# Mutating a nanobody against a bacterial N-acetyltransferase

The target is an N-acetyltransferase from the Terrabacteria group, or possibly one domain of it. The site spans strands, loops and part of a helix, mixing hydrophobic side chains with lysines and exposed backbone groups.

Target sequence: MEIKRGKGKFYIGESEQDFIAHITFKNGGNNVIIVDHTFVDPSLRGQGIAAKLMKKVVDMAREENLKVVPVCSYAVTAFKRNKDYQDVLLNK

Starting nanobody: QVQLVESGGGMVQPGGSLRLSCAASGFTASSLSDSWVRRAPGKGPEWVSDIYPDYDYTWYADSVKGRFTISRDNAKNTLYLQMNSLKPEDTALYYCARRDEDDDGDEIHWGQGTQVTVSS

Here is the predicted structure of the unmutated complex.
Amino acid sequence: MEIKRGKGKFYIGESEQDFIAHITFKNGGNNVIIVDHTFVDPSLRGQGIAAKLMKKVVDMAREENLKVVPVCSYAVTAFKRNKDYQDVLLNK
Amino acid sequence: QVQLVESGGGMVQPGGSLRLSCAASGFTASSLSDSWVRRAPGKGPEWVSDIYPDYDYTWYADSVKGRFTISRDNAKNTLYLQMNSLKPEDTALYYCARRDEDDDGDEIHWGQGTQVTVSS
Repeated sequence: MEIKRGKGKFYIGESEQDFIAHITFKNGGNNVIIVDHTFVDPSLRGQGIAAKLMKKVVDMAREENLKVVPVCSYAVTAFKRNKDYQDVLLNK
Repeated sequence: QVQLVESGGGMVQPGGSLRLSCAASGFTASSLSDSWVRRAPGKGPEWVSDIYPDYDYTWYADSVKGRFTISRDNAKNTLYLQMNSLKPEDTALYYCARRDEDDDGDEIHWGQGTQVTVSS
């Protein structure tokens, strides 16, 4: 399944509006993004889709010199448990 | 039972100031984010300002930058919005919103709103 980039999101699906999984972020100013929603269709459970979406966000933050504020439950947990993501966490 | 209660709205002339308050009760964990959101007549919600306490970070919509200041009093569990240089375009029902660590940040808790009217 291909992860695509849209406006303020990474997603899997036909379009930004017709998706079965996505992770969304908004512009927080000062090269900060706020990761505020993660959704994975229940039919995709157990496939690590949320982790792949989160990794896309982290990779983008590294490439574009952004810092992340995790707000949604998946993002909060991912940053608490993944030492590899700490370089993009705001105030780290 | 969690609750958010806004206050401090009212009628003010253009150029005036108001300070909104949002008292939070019943929450047992830290807030992940606190926000002010407004609905002007005939419009959808507009996010005005956010504060992210764990990151010491604040955000403002371009339409209010330099005029509005968000702040928190952690001891009182109260969110504030200081609104200066008010314009008729700021007329709206103002809501506070909170994402809480106990809900894993997935649920936004909303207050009932306080009306701000800016007119001559």

Every structure and outcome here comes from computational prediction, and none was measured. Residues are numbered sequentially along each chain, not by an antibody scheme.

The binder is a 120-residue nanobody with recognition loops CDR1, CDR2 and CDR3. Initially, its CDR2 supplies Y52, Y55, Y57 and W59 to the interface, plus a salt bridge from D50 to target K26, while CDR3 lies around target S73. Each candidate is built from and compared with the working design, meaning the best so far.

## 1. L32F and Y55F

Q: What happens with phenylalanine in both CDR1 and CDR2, through L32F and Y55F?

A: Predicted binding is far weaker, so the starting nanobody remains the working design. Binder L32 originally grazes target V71, while Y55 rests against target V69, P70, L89 and L90. The candidate cannot be placed reliably on the target, leaving its contacts and each mutation's share of the loss unknown.

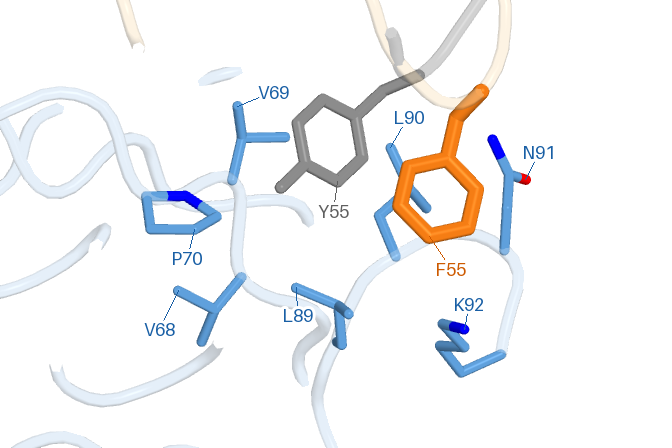
Y55F overlaid on the earlier pose, with the old side chain gray, the new one orange and target residues, including V69, P70, L89 and L90, blue. Only one of the repeated predictions is pictured each time, with dashes for its possible hydrogen bonds; the description keeps to bonds found in a majority of the models.

## 2. Y57V, E101Y and I108V

Q: How does Y57V in CDR2 fare alongside E101Y and I108V in CDR3?

A: This candidate is a better predicted binder and becomes the working design. Binder V57 gives up tyrosine's contacts, including hydrogen bonds to target G28, G29 and N30, and settles against target I34. Binder Y101 trades a salt bridge with target K80 for packing on V76, and position 108 makes no steady contact either way. Elsewhere, binder L32 reaches target V76, and W59 shifts from target G28 to K26. The new packing may outweigh the lost polar contacts, though no single mutation can be credited.

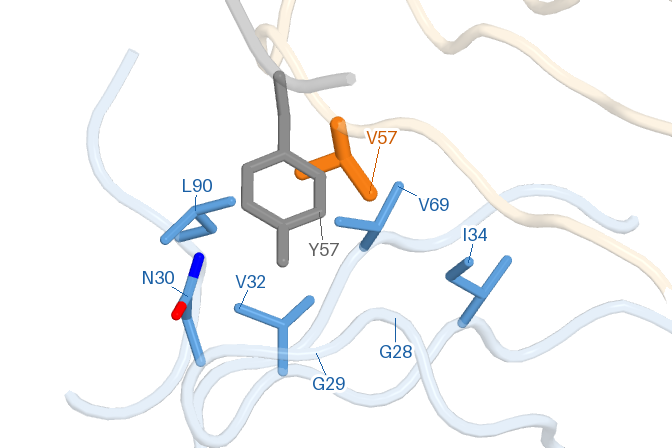
Y57V beside target G28, G29, N30 and I34.

## 3. L32I, V57Y and G105D

Q: What comes of one mutation in each loop: L32I, V57Y and G105D?

A: Together they are predicted to destabilize the complex, and they are dropped. Binder Y57 recovers its hydrogen bonds to the target backbone at G28 and G29, but I32 loses target V76 while keeping V71. Binder position 105 still only brushes target S73. Regaining hydrogen bonds evidently does not guarantee improvement.

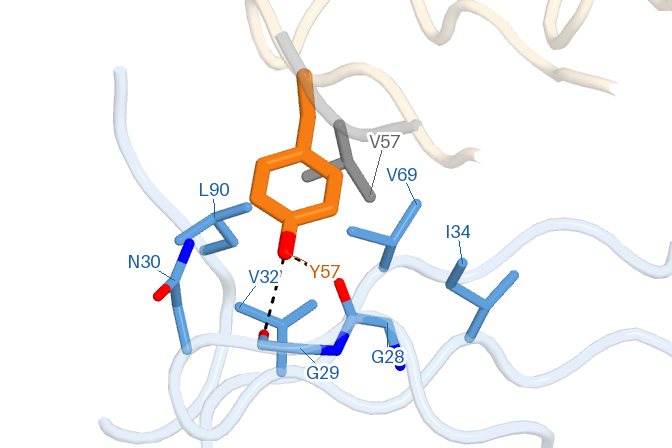
V57Y near target G28, G29, V32 and L90.

## 4. R99K

Q: Does exchanging one positive side chain for another, R99K in CDR3, matter?

A: Predicted binding is stronger, and R99K is carried forward. The arginine only skims target D36, V71 and C72, whereas lysine donates a hydrogen bond to the backbone of V71. Its compact ammonium tip probably fits this spot better than arginine's broad, flat group.

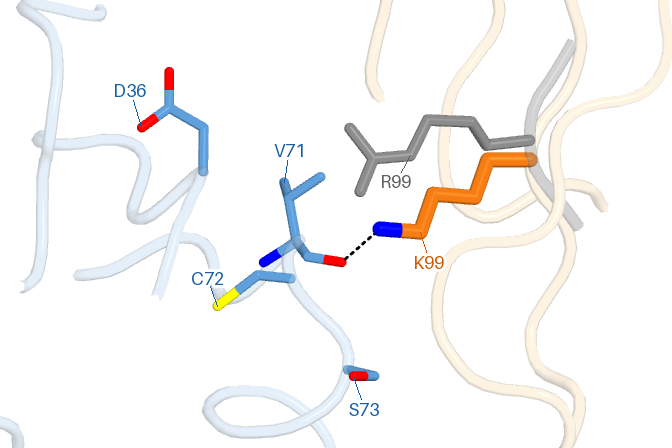
R99K with target D36, V71, C72 and S73.

## 5. P53S and V57A

Q: What do P53S and V57A, both in CDR2, do?

A: They make a poorer predicted binder, and neither is kept. Binder A57 no longer reaches target I34, and S53 loses proline's faint contact with target K92. Reduced packing or a looser loop could be responsible, despite new hydrogen bonds from CDR3 to target D36 and T77.

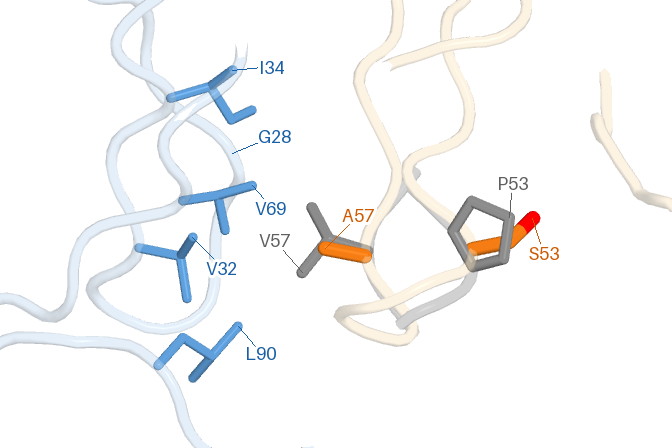
V57A and P53S, with target V32, I34, V69 and L90.

## 6. D106L

Q: What if D106L replaces a CDR3 carboxylate with a hydrophobic group?

A: The mutation is predicted to destabilize the complex greatly, so D106 stays. Aspartate hydrogen-bonds to the backbone of target S73, which leucine's side chain cannot do; it merely grazes V71 and S73. Binder K99 also loses its bond to target V71, and Y55 its contact with target L89, suggesting that D106 helps seat the wider interface.

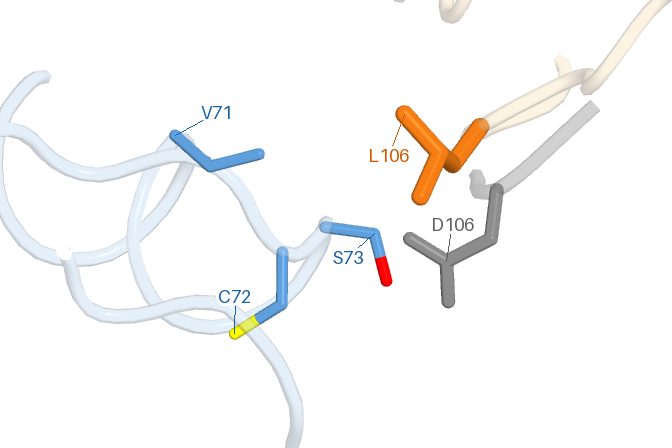
D106L beside target V71, C72 and S73.

## 7. P53W

Q: How does the design respond to P53W in CDR2?

A: Predicted binding is weaker, and proline is retained. Its light touch on target K92 disappears, and tryptophan finds no steady partner. Since CDR3 gains contacts with target D36, S73 and T77, the contacts explain this poorly. Proline may help by shaping the loop.

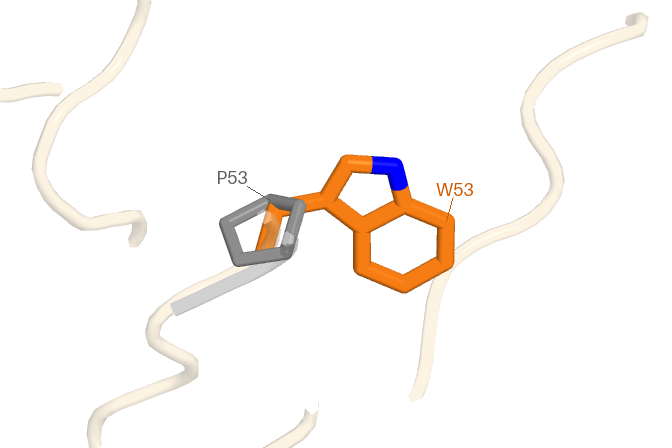
P53W, with no target residue close enough to draw.

## 8. D103P and E107S

Q: What follows when D103P and E107S remove acidic side chains from CDR3?

A: The pair is predicted to stabilize the complex and joins the working design. Neither position contacts the target steadily, before or after. Elsewhere, binder K99 adds a hydrogen bond to the target D36 backbone, Y101 meets target S73, L32 moves from target V76 to C72, and Y52 loses target V69. The benefit seems indirect, perhaps from a stiffer loop or less repulsion within it.

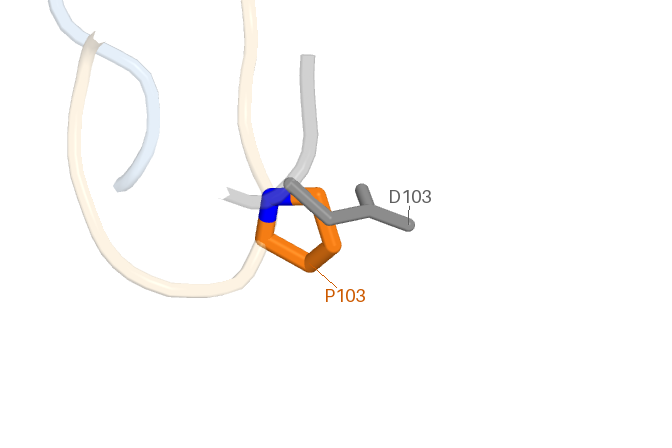
D103P, with the old binder laid onto the new pose and no target residue near enough to show.

## 9. L32Y

Q: What is the effect of L32Y in CDR1?

A: The candidate is a much poorer predicted binder and is set aside. Leucine nestles against target V71 and C72, whereas tyrosine holds no steady contact. Binder K99 also loses its bond to target V71, and Y101 shifts from target S73 and V76 to V71. The ring may be too bulky, displacing its neighbors.

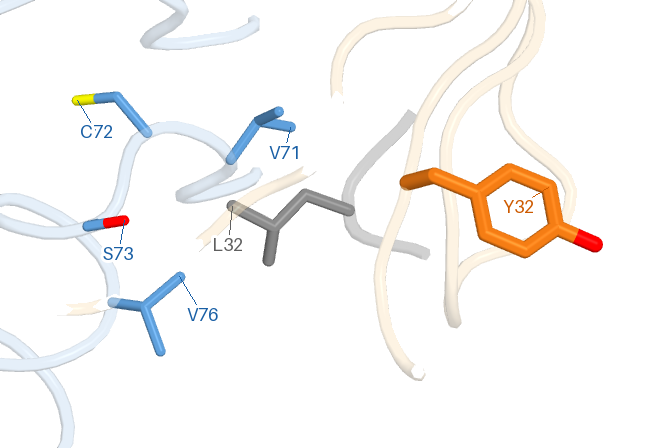
L32Y with target V71, C72, S73 and V76.

## 10. W59Y, Y101F and D106K

Q: How does W59Y in CDR2 combine with Y101F and D106K in CDR3?

A: Predicted binding is much weaker, and none is kept. Binder Y59 preserves the contact with target K26, while F101 keeps target V76 but loses S73 and T77. Binder K106 loses all of aspartate's hold on target C72 and S73. That charge reversal is a plausible cause, given D106L, but it is not isolated here.

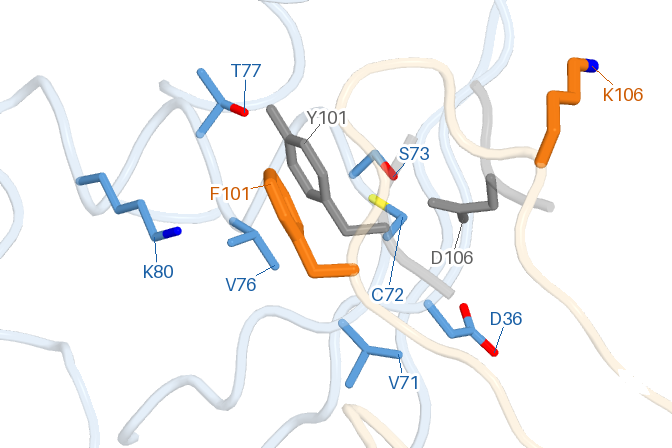
Y101F and D106K, with target C72, S73, V76 and T77.

## 11. K99R, Y101E and S107E

Q: What results from K99R, Y101E and S107E, all in CDR3?

A: This return to starting residues is predicted to destabilize the complex severely and is discarded. Binder R99 leans on target V71 without lysine's hydrogen bonds to the D36 and V71 backbone. Binder E101 loses tyrosine's contacts with target S73, V76 and T77, while position 107 still makes none steadily. The result supports the earlier mutations as a group.

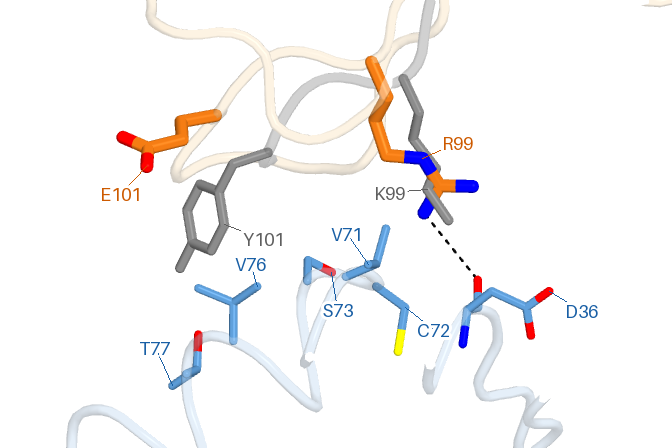
K99R and Y101E, with target D36, V71, S73, V76 and T77.

## 12. Y101F

Q: What does Y101F do alone, removing a hydroxyl from CDR3?

A: Predicted binding is about the same, and the working design keeps tyrosine. Phenylalanine still lies against target S73 and V76 but cannot hydrogen-bond to T77. The ring's packing on this helix therefore seems to matter more than the hydroxyl.

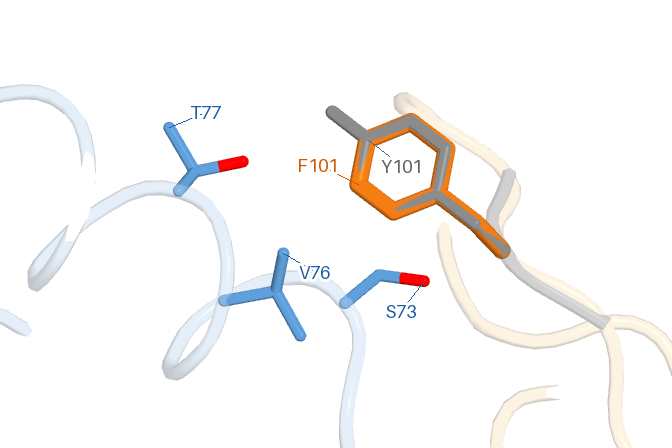
Y101F beside target S73, V76 and T77.

## 13. L32F

Q: How does L32F in CDR1 fare by itself?

A: It gives a far poorer predicted binder, so leucine stays against target V71 and C72. No reliable arrangement emerges from which to read new contacts. Because phenylalanine and tyrosine both fare badly, ring size or shape is a likelier problem than tyrosine's hydroxyl. L32F could also be enough to explain candidate 1.

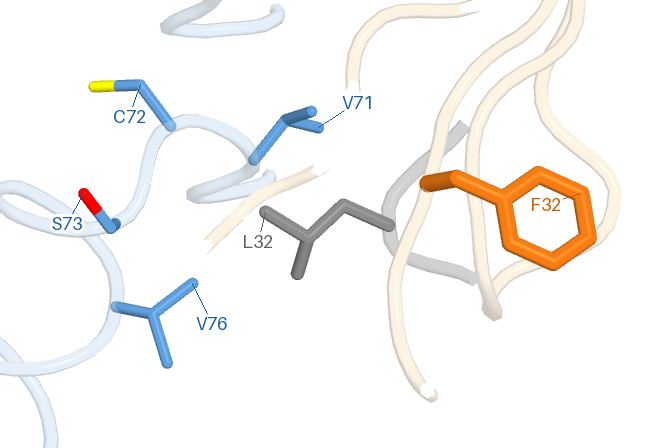
L32F with target V71, C72, S73 and V76.

## 14. L32I and Y101A

Q: What happens when L32I in CDR1 accompanies Y101A in CDR3?

A: Predicted binding is far weaker, and both are dropped. Binder I32 keeps target V71 but loses C72, and A101 gives up the contacts with the target helix. Hydrogen bonds from binder K99 to target D36 and from binder D102 to target S73 also vanish. Losing the ring may unsettle CDR3, though isoleucine's different branching could contribute.

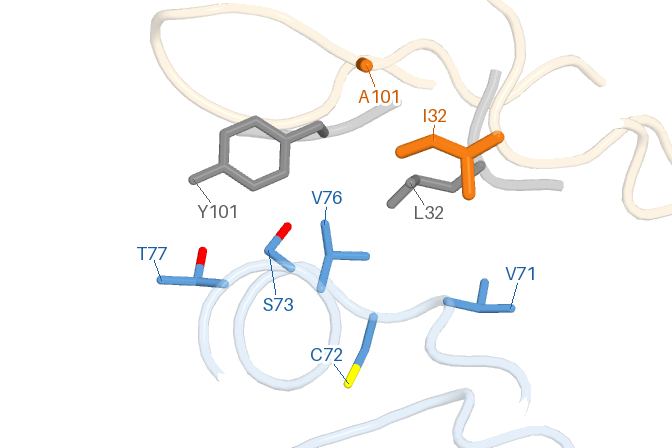
L32I and Y101A, with target V71, C72, S73, V76 and T77.

## 15. L32Y, D54L and D102L

Q: What do L32Y, D54L and D102L, one in each loop, do together?

A: They are predicted to destabilize the complex greatly and are not adopted. In the working design, binder L32 meets target V71 and C72, D54 brushes target K92, and the D102 backbone hydrogen-bonds to target S73. The candidate's placement is too uncertain for comparison. Since L32Y alone is very damaging, little can be concluded about the new leucines.

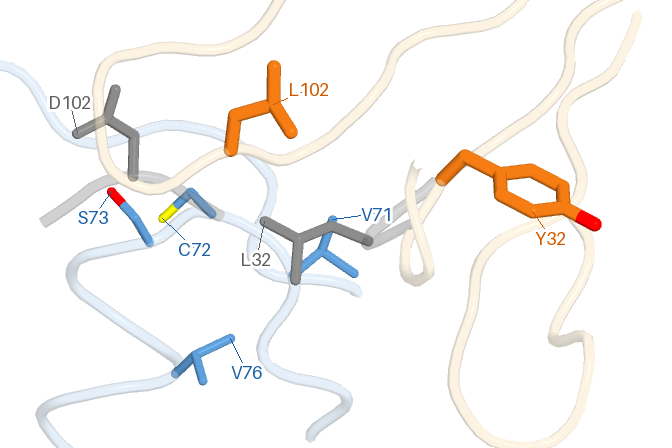
L32Y and D102L, with target V71, C72, S73 and V76.

## 16. T58R

Q: What comes of adding a positive charge to CDR2 with T58R?

A: The candidate is about an equal predicted binder, and T58 remains. Threonine and arginine both just skim target G28, suggesting a peripheral position where the longer side chain finds no new partner.

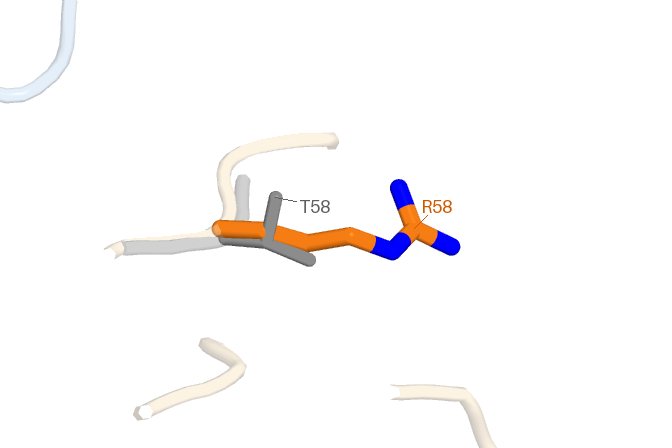
T58R, with no target residue within drawing range.

## 17. Y52R

Q: What if Y52R exchanges a CDR2 ring for a charged chain?

A: Predicted binding becomes much weaker, so Y52 is retained. Tyrosine covers target I34 and V71, whereas the arginine variant has no dependable modelled position. This hydrophobic patch probably suits a ring better than a charge, and nearby target K26 could add repulsion.

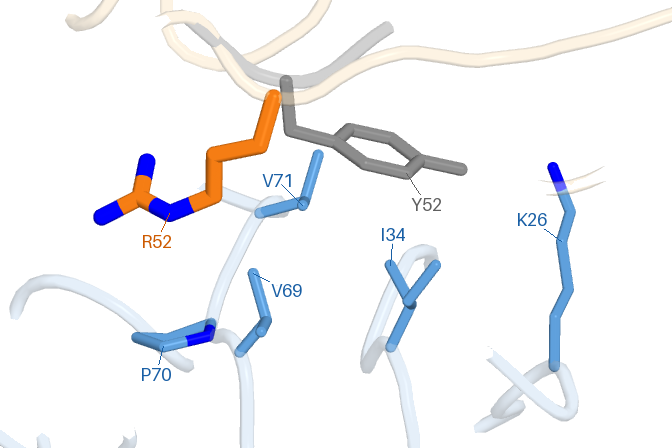
Y52R with target K26, I34, V69 and V71.

## 18. D106N

Q: How does the CDR3 acid compare with its amide in D106N?

A: Asparagine makes a poorer predicted binder and is not kept. It preserves hydrogen bonding to target S73 but loses packing on C72, and binder K99 loses its bond to target V71. The penalty is milder than that of D106L in an earlier working design, suggesting that both hydrogen bonding and negative charge count here.

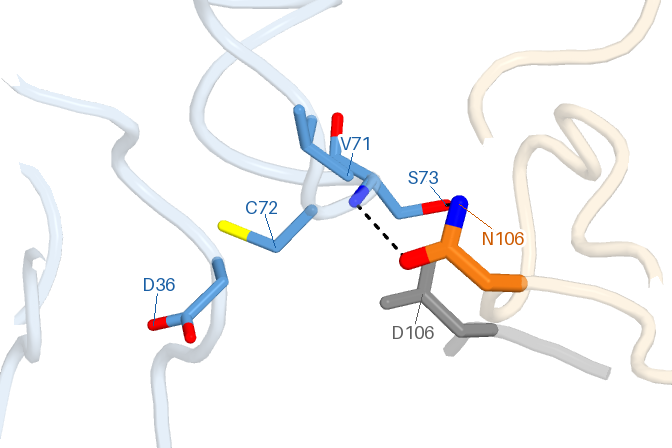
D106N beside target D36, V71, C72 and S73.

## 19. L32I, Y55W and W59D

Q: What follows from L32I in CDR1 with Y55W and W59D in CDR2?

A: The combination is predicted to destabilize the complex severely, and the working design stands. Beforehand, binder L32 meets target V71 and C72, Y55 sits among target V69, P70, L89, L90 and K92, and W59 lies against target K26. The candidate cannot be placed with confidence. Crowding at binder position 55 or lost packing at 32 or 59 could each contribute.

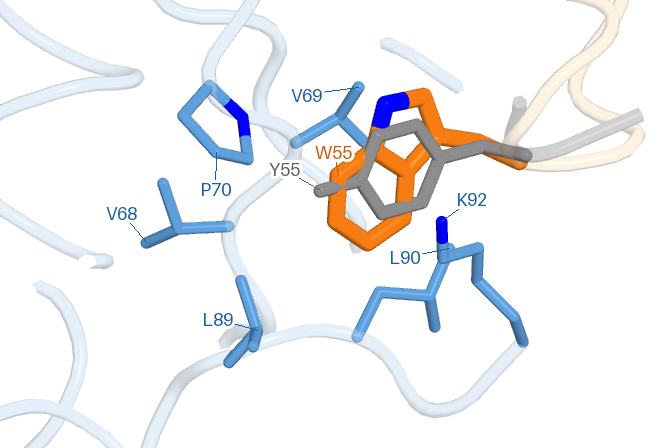
Y55W with target V69, P70, L89, L90 and K92.

## The resulting design

Candidate 8 is the best overall and a far better predicted binder than the start, with a confidently modelled interface. It carries Y57V, R99K, E101Y, D103P, E107S and I108V.

Final sequence: QVQLVESGGGMVQPGGSLRLSCAASGFTASSLSDSWVRRAPGKGPEWVSDIYPDYDVTWYADSVKGRFTISRDNAKNTLYLQMNSLKPEDTALYYCARKDYDPDGDSVHWGQGTQVTVSS

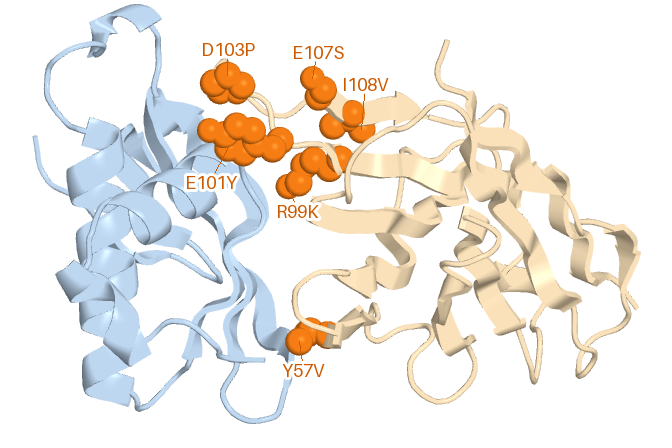
The whole final complex, with the target pale blue, the binder pale orange and side chains that differ from the start as orange spheres.

## What does this target want from a binder?

The predictions favor closely fitted packing on the target's hydrophobic surface. Binder L32 suits target V71 and C72, and Y52 suits target I34 and V71. Binder Y55 covers the patch around target P70 and L90, while W59 and acidic D50 engage target K26, although none of these three is tested alone. At binder position 101, either tyrosine or phenylalanine serves against target S73 and V76.

They also favor specific polar partners for the target backbone: lysine at binder position 99 for target D36 and V71, and aspartate at 106 for target S73. Binder P53 and the P103 and S107 pair may help through loop shape, while V57 is supported only in combination with other mutations.

The predictions argue against phenylalanine or tyrosine at binder position 32, arginine at 52 or 99, tryptophan at 53, and removing the charge at 106. Candidates with isoleucine at 32 or no ring at 101 also fare poorly, though always alongside other mutations.